Tuning a minibinder against a bacterial DNA polymerase beta domain protein

The target is the DNA polymerase, beta domain protein region, from Bacteria.

Target sequence: MVKKIDSRVKNTIMEYISKLKKEINVIDVYLFGSYAKGNYHNDSDIDIAVISDQFKGDCIEDRLLLMRLRRDIDLRIEPHPFRPEDFTDEDPFVKEIKEYGIRIPF

Starting binder sequence: SLVAEYEAYIEALKAILRVLNVPDMAALRGIAATGSKKDKKLAKKLLPQMKVLFAQVLSVEDKRNYQEAKNRGEIQ

Structure prediction before any mutation:
């Protein structure tokens, strides 16, 4: 399937990943939600799943870390932390991300 | 104080999670998707409140960082 991400959005995501890698071990990144489906508008969140073995399980602290790091990049970024053991098809949310999302190579 | 304000927002986030007795955002989101009718409705109301509160925590952190930089003479 041909990946279709607006080049400015892709650049923003790559910049965010670059910043994340300075702070944590980034295992995988997925774009999902409206920007992955192509039904976004200017105020839509850029939903990004970030998989790292350094997260404790989408607790308040994990989410604050990720939100802090988007600040100087793009405030539309809506980050979602996952431990690798939690990023499985048993979670319907993860199943949807894997099925309809776009894995971002880095 | 900014420390007290920060802690109050953190406690508010924890209080929202306690409403449905969930440990984190992933579990709250799970209830919004697959919970009972009553719990789904409540979780869908609470998730946007969590988003606002995260923004408030970061805003307080920004104010603290600005004040610390001012105290060190790095800005006016």
């Amino acid at each position: 399937m041909v990946k279709k991400i607006d080049s400015r959005v892709k650049n923003t995501i790559m910049e965010y990943i670059s910043k994340l890698k300075k702070e944590i071990n980034v295992i995988d990144v997925y774009l999902f939600g409206s920007y992955a489906k192509g039904n976004y508008h200017n105020d839509s969140d850029i939903d990004i799943a970030v998989i790292s073995d350094q997260f404790k399980g989408d607790c308040i602290e994990d989410r604050l870390l990720l939100m802090r790091l988007r600040r100087d990049i793009d405030l539309r970024i809506e980050p979602h932390p996952f431990r690798p053991e939690d990023f499985t098809d048993e979670d319907p949310f993860v199943k949807e991300i894997k099925e309809y999302g776009i894995r971002i190579p880095f | 104080s900014l420390v007290a304000e920060y802690e109050a927002y953190i406690e508010a986030l924890k209080a929202i999670l306690r409403v449905l007795n969930v440990p984190d955002m992933a579990a709250l989101r799970g209830i919004a998707a697959t919970g009972s009718k009553k719990d789904k409705k409540l979780a869908k109301k609470l998730l946007p409140q969590m988003k606002v509160l995260f923004a408030q925590v970061l805003s307080v952190e920004d104010k603290r960082n600005y004040q610390e930089a001012k105290n060190r003479g790095e800005i006016q």

All structures and all changes in binding described here are computational predictions, unconfirmed by measurement.

Trial 1. What do Y9→Q, R29→P, L47→K and Y66→H do to the starting binder? R29, in helix 1, pairs with target D58 and touches F93, but lies near the target's positive R63. The other three make no lasting contact. Result: Predicted affinity rises, and this becomes the baseline. The binder shifts, P29 grazes target K37, and K47 pairs with target D45. Binder K14 gains target E61 and L64, while binder L13 and M25 lose contacts. New salt bridges and less repulsion may help, but no mutation can be credited alone.

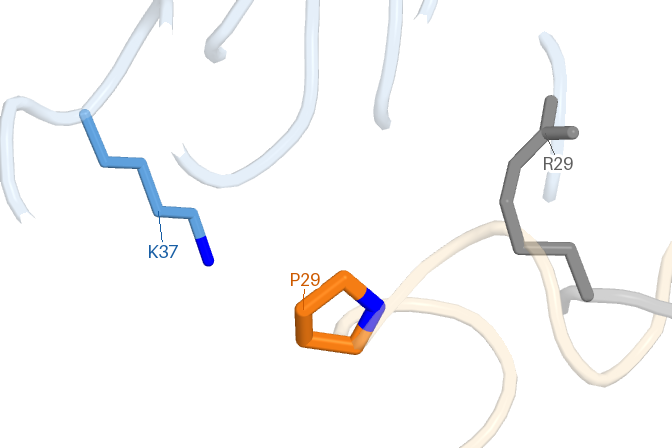
R29→P near target K37, with the old binder overlaid on the new pose; old side chains are gray, new ones orange and target residues blue. Throughout, dashed lines are the polar contacts of just the one model drawn; the text follows the consensus of the predictions, so the two can differ.

Trial 2. How do F54→L and L58→A in helix 2 fare? F54 rests against target I60, R63, L64 and M67, and L58 against target L64, M67, R68 and R71. Result: Predicted binding is much weaker. L54 no longer reaches target I60, and A58 only brushes target R71. The smaller side chains probably leave the greasy face of this target helix poorly covered.

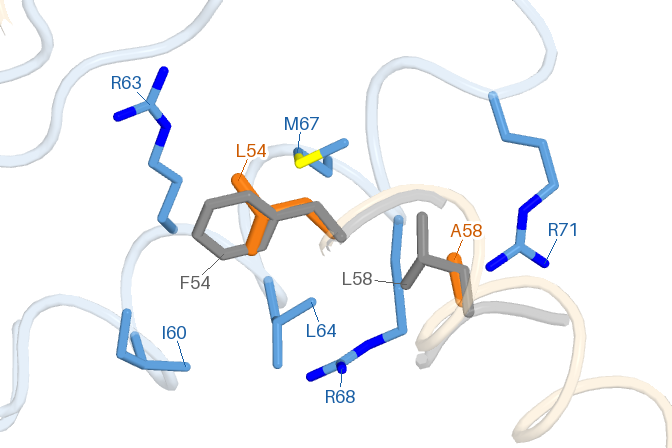
F54→L and L58→A with target I60, R63, L64, M67, R68 and R71.

Trial 3. What about D62→S, at a helix 2 aspartate that forms a salt bridge with target R71? Result: The mutation is predicted to be neutral and is not kept. The pose shifts and serine hydrogen-bonds to the same arginine, which may make up for the lost charge pair.

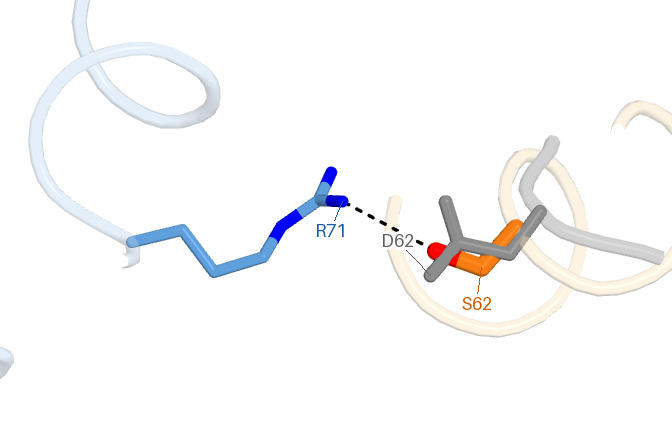
D62→S beside target R71.

Trial 4. What follows from R18→P with D62→H? R18, in helix 1, bridges to target D58 and E61 and leans on I60, while binder D62 pairs with target R71. Result: Predicted affinity falls sharply, and the binder cannot be placed reliably. Both mutations remove a charged partner, and proline, which lacks a backbone hydrogen-bond donor, may also distort the helix here.

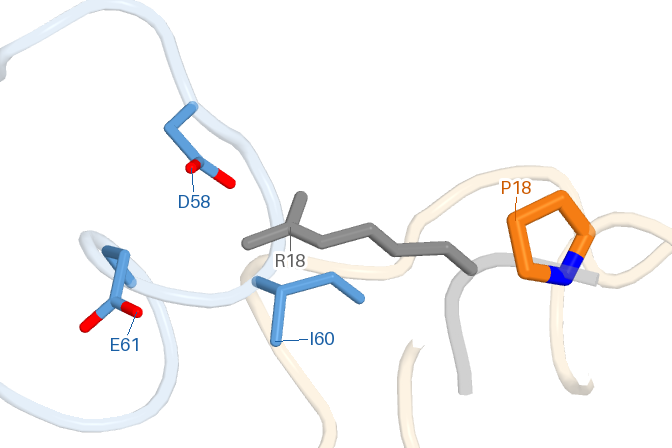
R18→P overlaid on the earlier pose, with target D58, I60 and E61.

Trial 5. How does K14→F in helix 1 affect binding? The lysine lies along target E61 and L64 and forms a salt bridge with that glutamate. Result: The variant is predicted to bind far more weakly. Phenylalanine touches target I60, E61 and L64 but cannot pair with a charge. Extra packing apparently does not repay covering an acid while removing its partner.

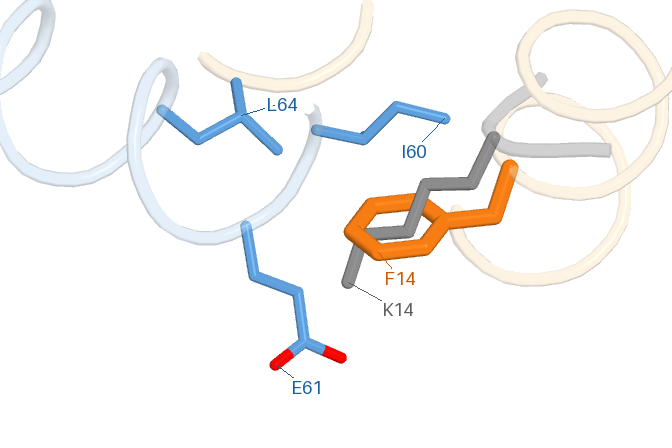
K14→F with target I60, E61 and L64.

Trial 6. What happens with L17→V and F54→M? From separate helices, both residues meet target I60, and F54 also covers target R63, L64 and M67. Result: The pair is predicted to be harmful. V17 still touches target I60, whereas M54 loses it and keeps the rest. Leucine lost the same contact in trial 2, suggesting that the ring's reach matters, though neither trial isolates position 54.

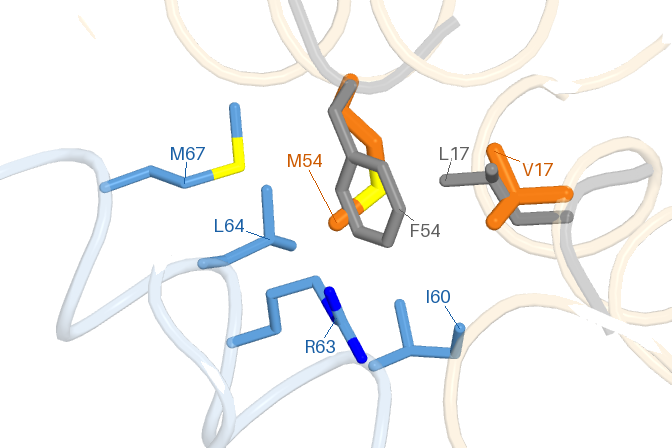
F54→M and L17→V with target I60, R63, L64 and M67.

Trial 7. Where do K14→M and D62→E lead? K14 contacts target E61 and L64, and binder D62 pairs with target R71. Result: Predicted binding is far weaker. The binder takes a different pose, in which E62 pairs with target R70 and R71 and touches L75, while M14 has no stable partner. Losing the lysine is a plausible cause, given trial 5.

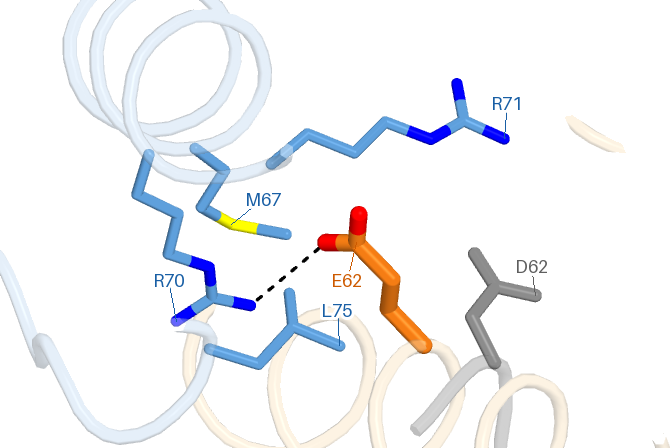
D62→E with target M67, R70, R71 and L75, the old binder overlaid on the new pose.

Trial 8. What does K14→Y do, putting a polar aromatic in place of the lysine that meets target E61 and L64? Result: It is predicted to be strongly deleterious, and no dependable pose emerges. A hydroxyl on a rigid ring seems a poor substitute for a flexible, positively charged chain.

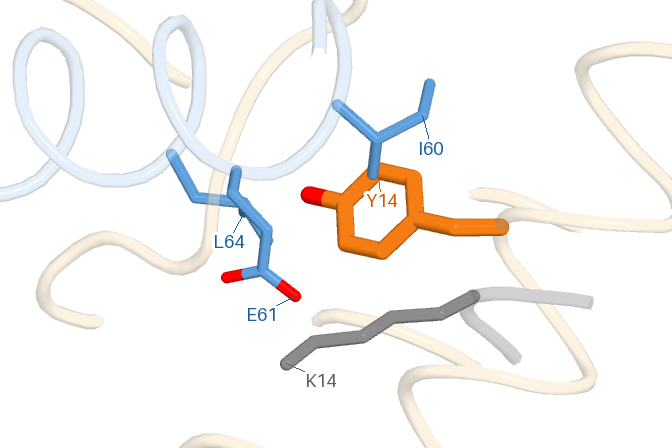
K14→Y overlaid on the earlier pose, with target I60, E61 and L64.

Trial 9. How does N21→Y turn out, at a helix 1 position that only skims target C59? Result: Predicted affinity is about the same, so N21 stays. Tyrosine settles against target C59 and I60, but binder K47 loses its salt bridge to target D45. The gain and loss may cancel.

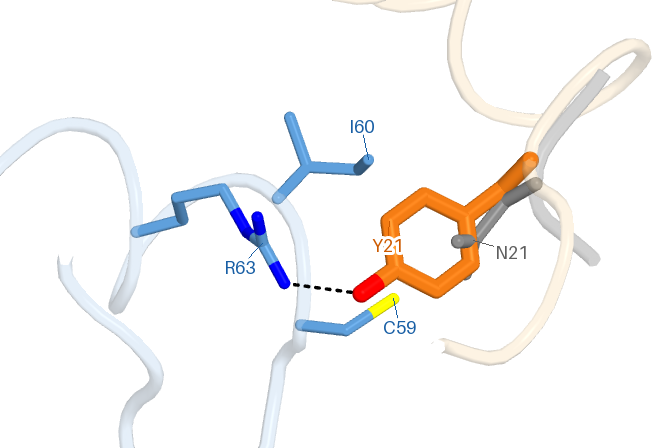
N21→Y with target C59, I60 and R63.

Trial 10. Do I10→M and I31→V change anything? Neither helix 1 isoleucine is in regular contact with the target. Result: The mutations are predicted to be harmless, but are not carried forward. The replacements also stay clear of the target, which probably explains why these conservative swaps matter little.

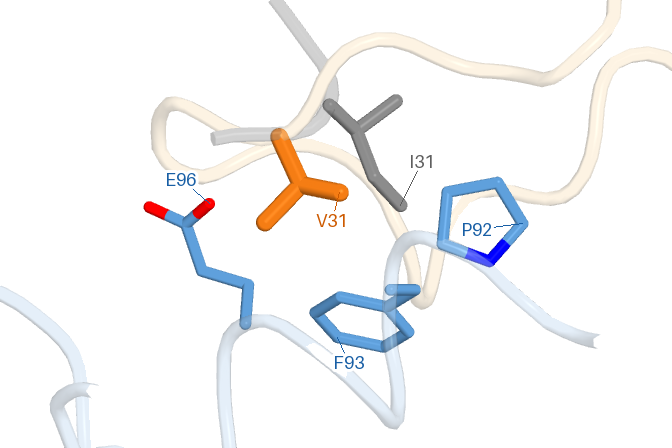
I31→V with target P92, F93 and E96.

Trial 11. What comes of L17→R, where the helix 1 leucine sits against target I60? Result: Predicted affinity falls steeply. Arginine touches target C59 instead, and the pose shifts. Binder L13, D24 and P29 pick up contacts, but K14 loses target E61 and L64. A charge seems ill suited to this nonpolar spot.

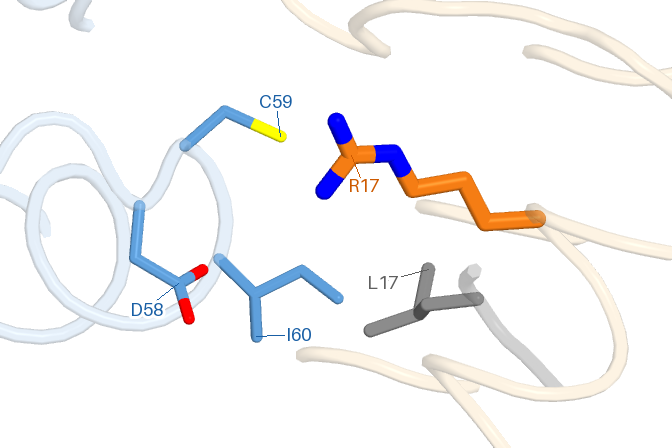
L17→R with target D58, C59 and I60, the old binder overlaid on the new pose.

Trial 12. How do I16→K and D24→L in helix 1 compare with the baseline? I16 has no lasting target contact, while D24 pairs with target R63 and touches F93. Result: Predicted binding is stronger, and both mutations join the baseline. Neither new residue holds a contact, but the binder shifts so that P29 meets target P92 and A32 meets target P92 and E96. Binder K47 loses target D45, and L58 loses target L64. The benefit may be indirect, arising from the new seating.

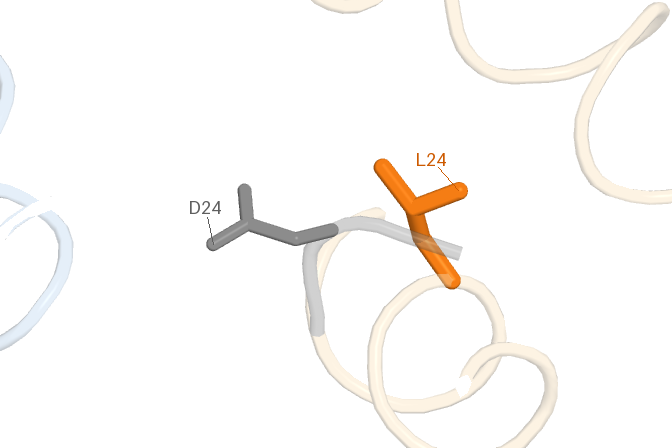
D24→L, the old binder overlaid on the new pose, with no target residue near enough to draw.

Trial 13. What is the joint effect of K14→S, R18→L, K51→M and D62→P? All four form salt bridges: K14 to target E61, R18 to target D58 and E61, K51 to target D45, and D62 to target R71. Result: The set is predicted to be very harmful, leaving no trustworthy pose. Stripping complementary charges from both helices is the likely reason, and proline may also disturb helix 2.

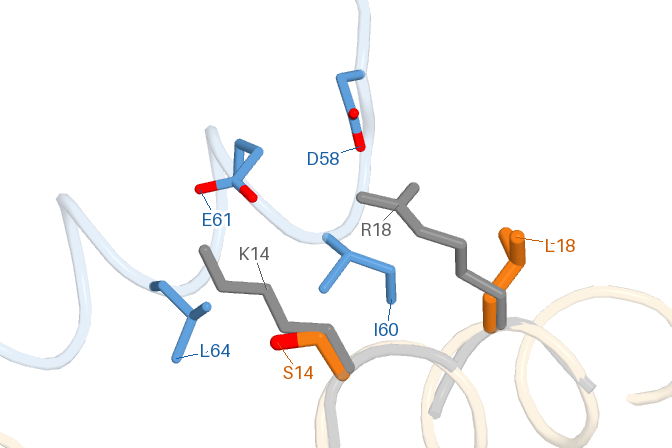
R18→L and K14→S overlaid on the earlier pose, with target D58, I60, E61 and L64.

Trial 14. What if P29→R restores the starting residue, now that the proline rests on target P92? Result: The variant is predicted to bind more tightly and becomes the baseline. R29 lies against target D91 and P92 and forms a salt bridge with D91. Binder M25 gains target F93, and A33 gains target P92. In the starting pose this arginine sat near target R63, so its value seems to depend on the neighbors that the pose gives it.

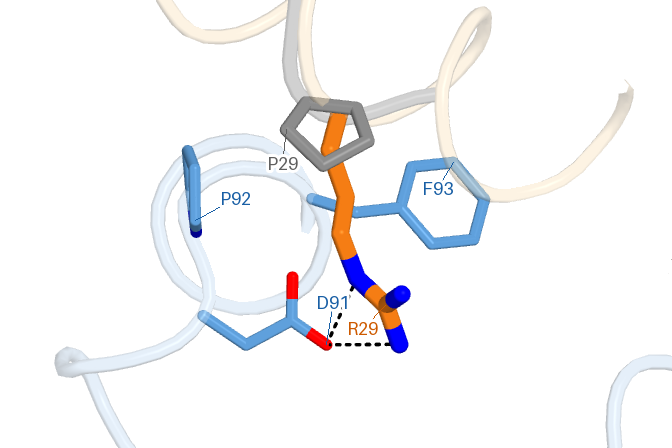
P29→R with target D91, P92 and F93.

Trial 15. How does the binder respond to L20→Y in helix 1, plus K44→E, K47→L and H66→Y in helix 2? None of these residues consistently touches the target. Result: Predicted binding is much weaker, with no reliable placement. The contacts do not explain this; effects on the binder's fold or overall charge are possible.

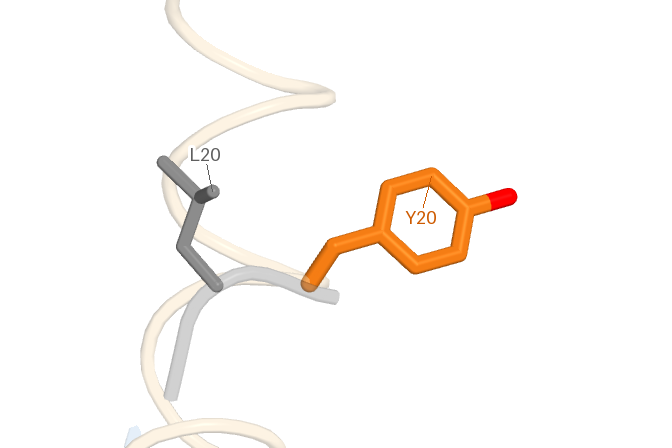
L20→Y, with no target residue near enough to draw.

Trial 16. What does R29→L do to a position that touches target P92 and pairs with D91? Result: Predicted affinity falls. Leucine keeps target P92 but loses D91, and binder M25 and L28 both lose target F93. This suggests that the salt bridge also helps hold the neighboring turn of helix 1 in place.

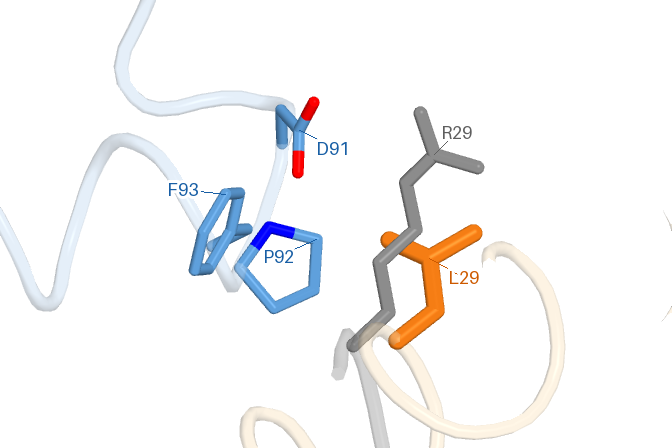
R29→L with target D91, P92 and F93.

Trial 17. What about R29→F with L58→F? R29 engages target D91 and P92, and L58 lies on target M67 and R71. Result: The combination is predicted to be deleterious. F58 adds target L64 and R68, and binder A32 gains target F93. However, F29 keeps only target P92, M25 loses target F93, and F54 loses target I60. The added packing apparently cannot offset those losses.

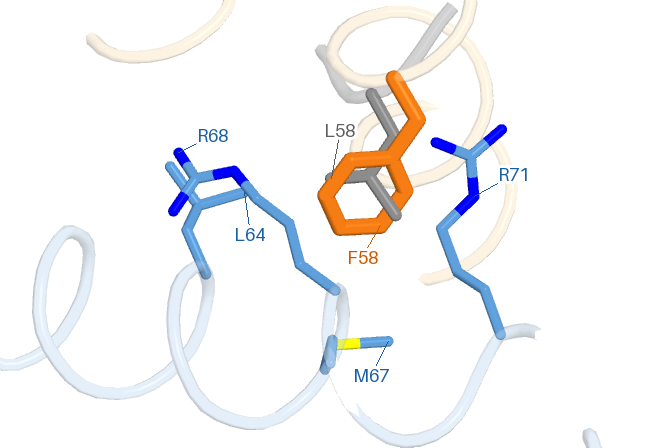
L58→F with target L64, M67, R68 and R71.

Trial 18. How do K14→R, R29→Y, I31→K and D62→Q fare together? K14, R29 and D62 pair with target E61, D91 and R71 respectively, while I31 has no regular partner. Result: The variant is predicted to bind far more weakly. R14 keeps its salt bridge but leaves target L64 and approaches the like-charged R68. Y29 touches target F93 and Q62 touches target R71, neither with a salt bridge, and binder L28 and A32 lose contacts. Repulsion and lost charge pairs may both contribute.

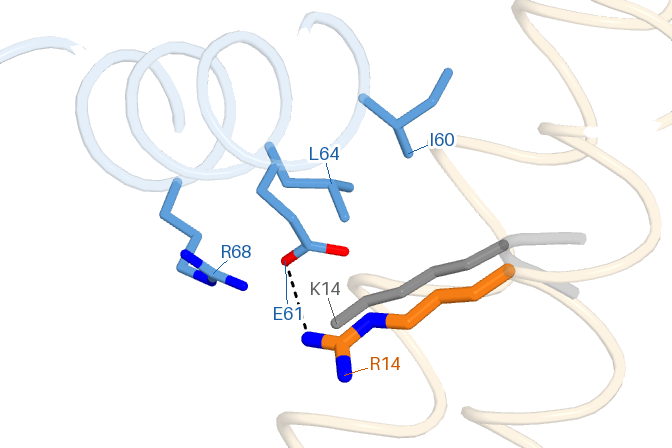
K14→R with target I60, E61, L64 and R68.

The best design is the baseline from trial 14, predicted to bind much more tightly than the start and with a confidently modelled interface. It carries Y9→Q, I16→K, D24→L, L47→K and Y66→H, with arginine back at position 29. None of the five changed residues makes a lasting target contact, so they may act through how the binder sits.

Final sequence: SLVAEYEAQIEALKAKLRVLNVPLMAALRGIAATGSKKDKKLAKKLKPQMKVLFAQVLSVEDKRNHQEAKNRGEIQ

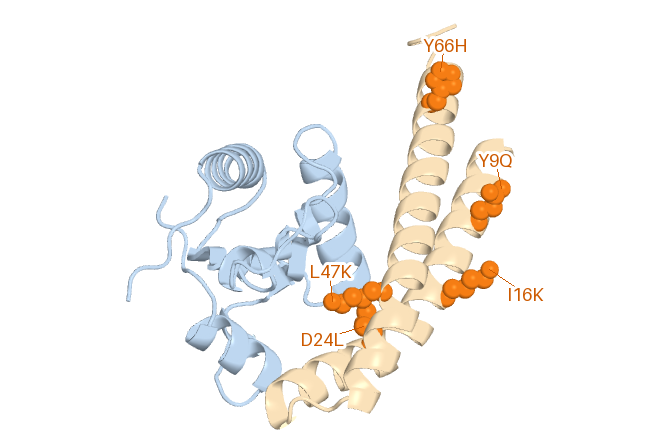
The final complex, with the target pale blue, the binder pale orange and side chains that differ from the start as orange spheres.

For this target, the predictions favor a hydrophobic center ringed by complementary charges. Binder L17, F54, V57 and L58 cover target I60, L64 and M67, while M25, L28, A32 and A33 cover the patch around target P92 and F93. Positive side chains belong opposite the target's acids: K14 at E61, R18 at D58 and E61, R29 at D91, and K51 at D45. Binder E61 and D62 answer target R68 and R71, although serine is tolerated at 62.

The predictions argue most clearly against aromatics at binder position 14, arginine at 17, and leucine at 29 once target D91 is within reach. Combined mutations also caution against shrinking 54 and 58, placing proline at 18, removing several salt bridges together, or assuming that residues outside the interface are free to change.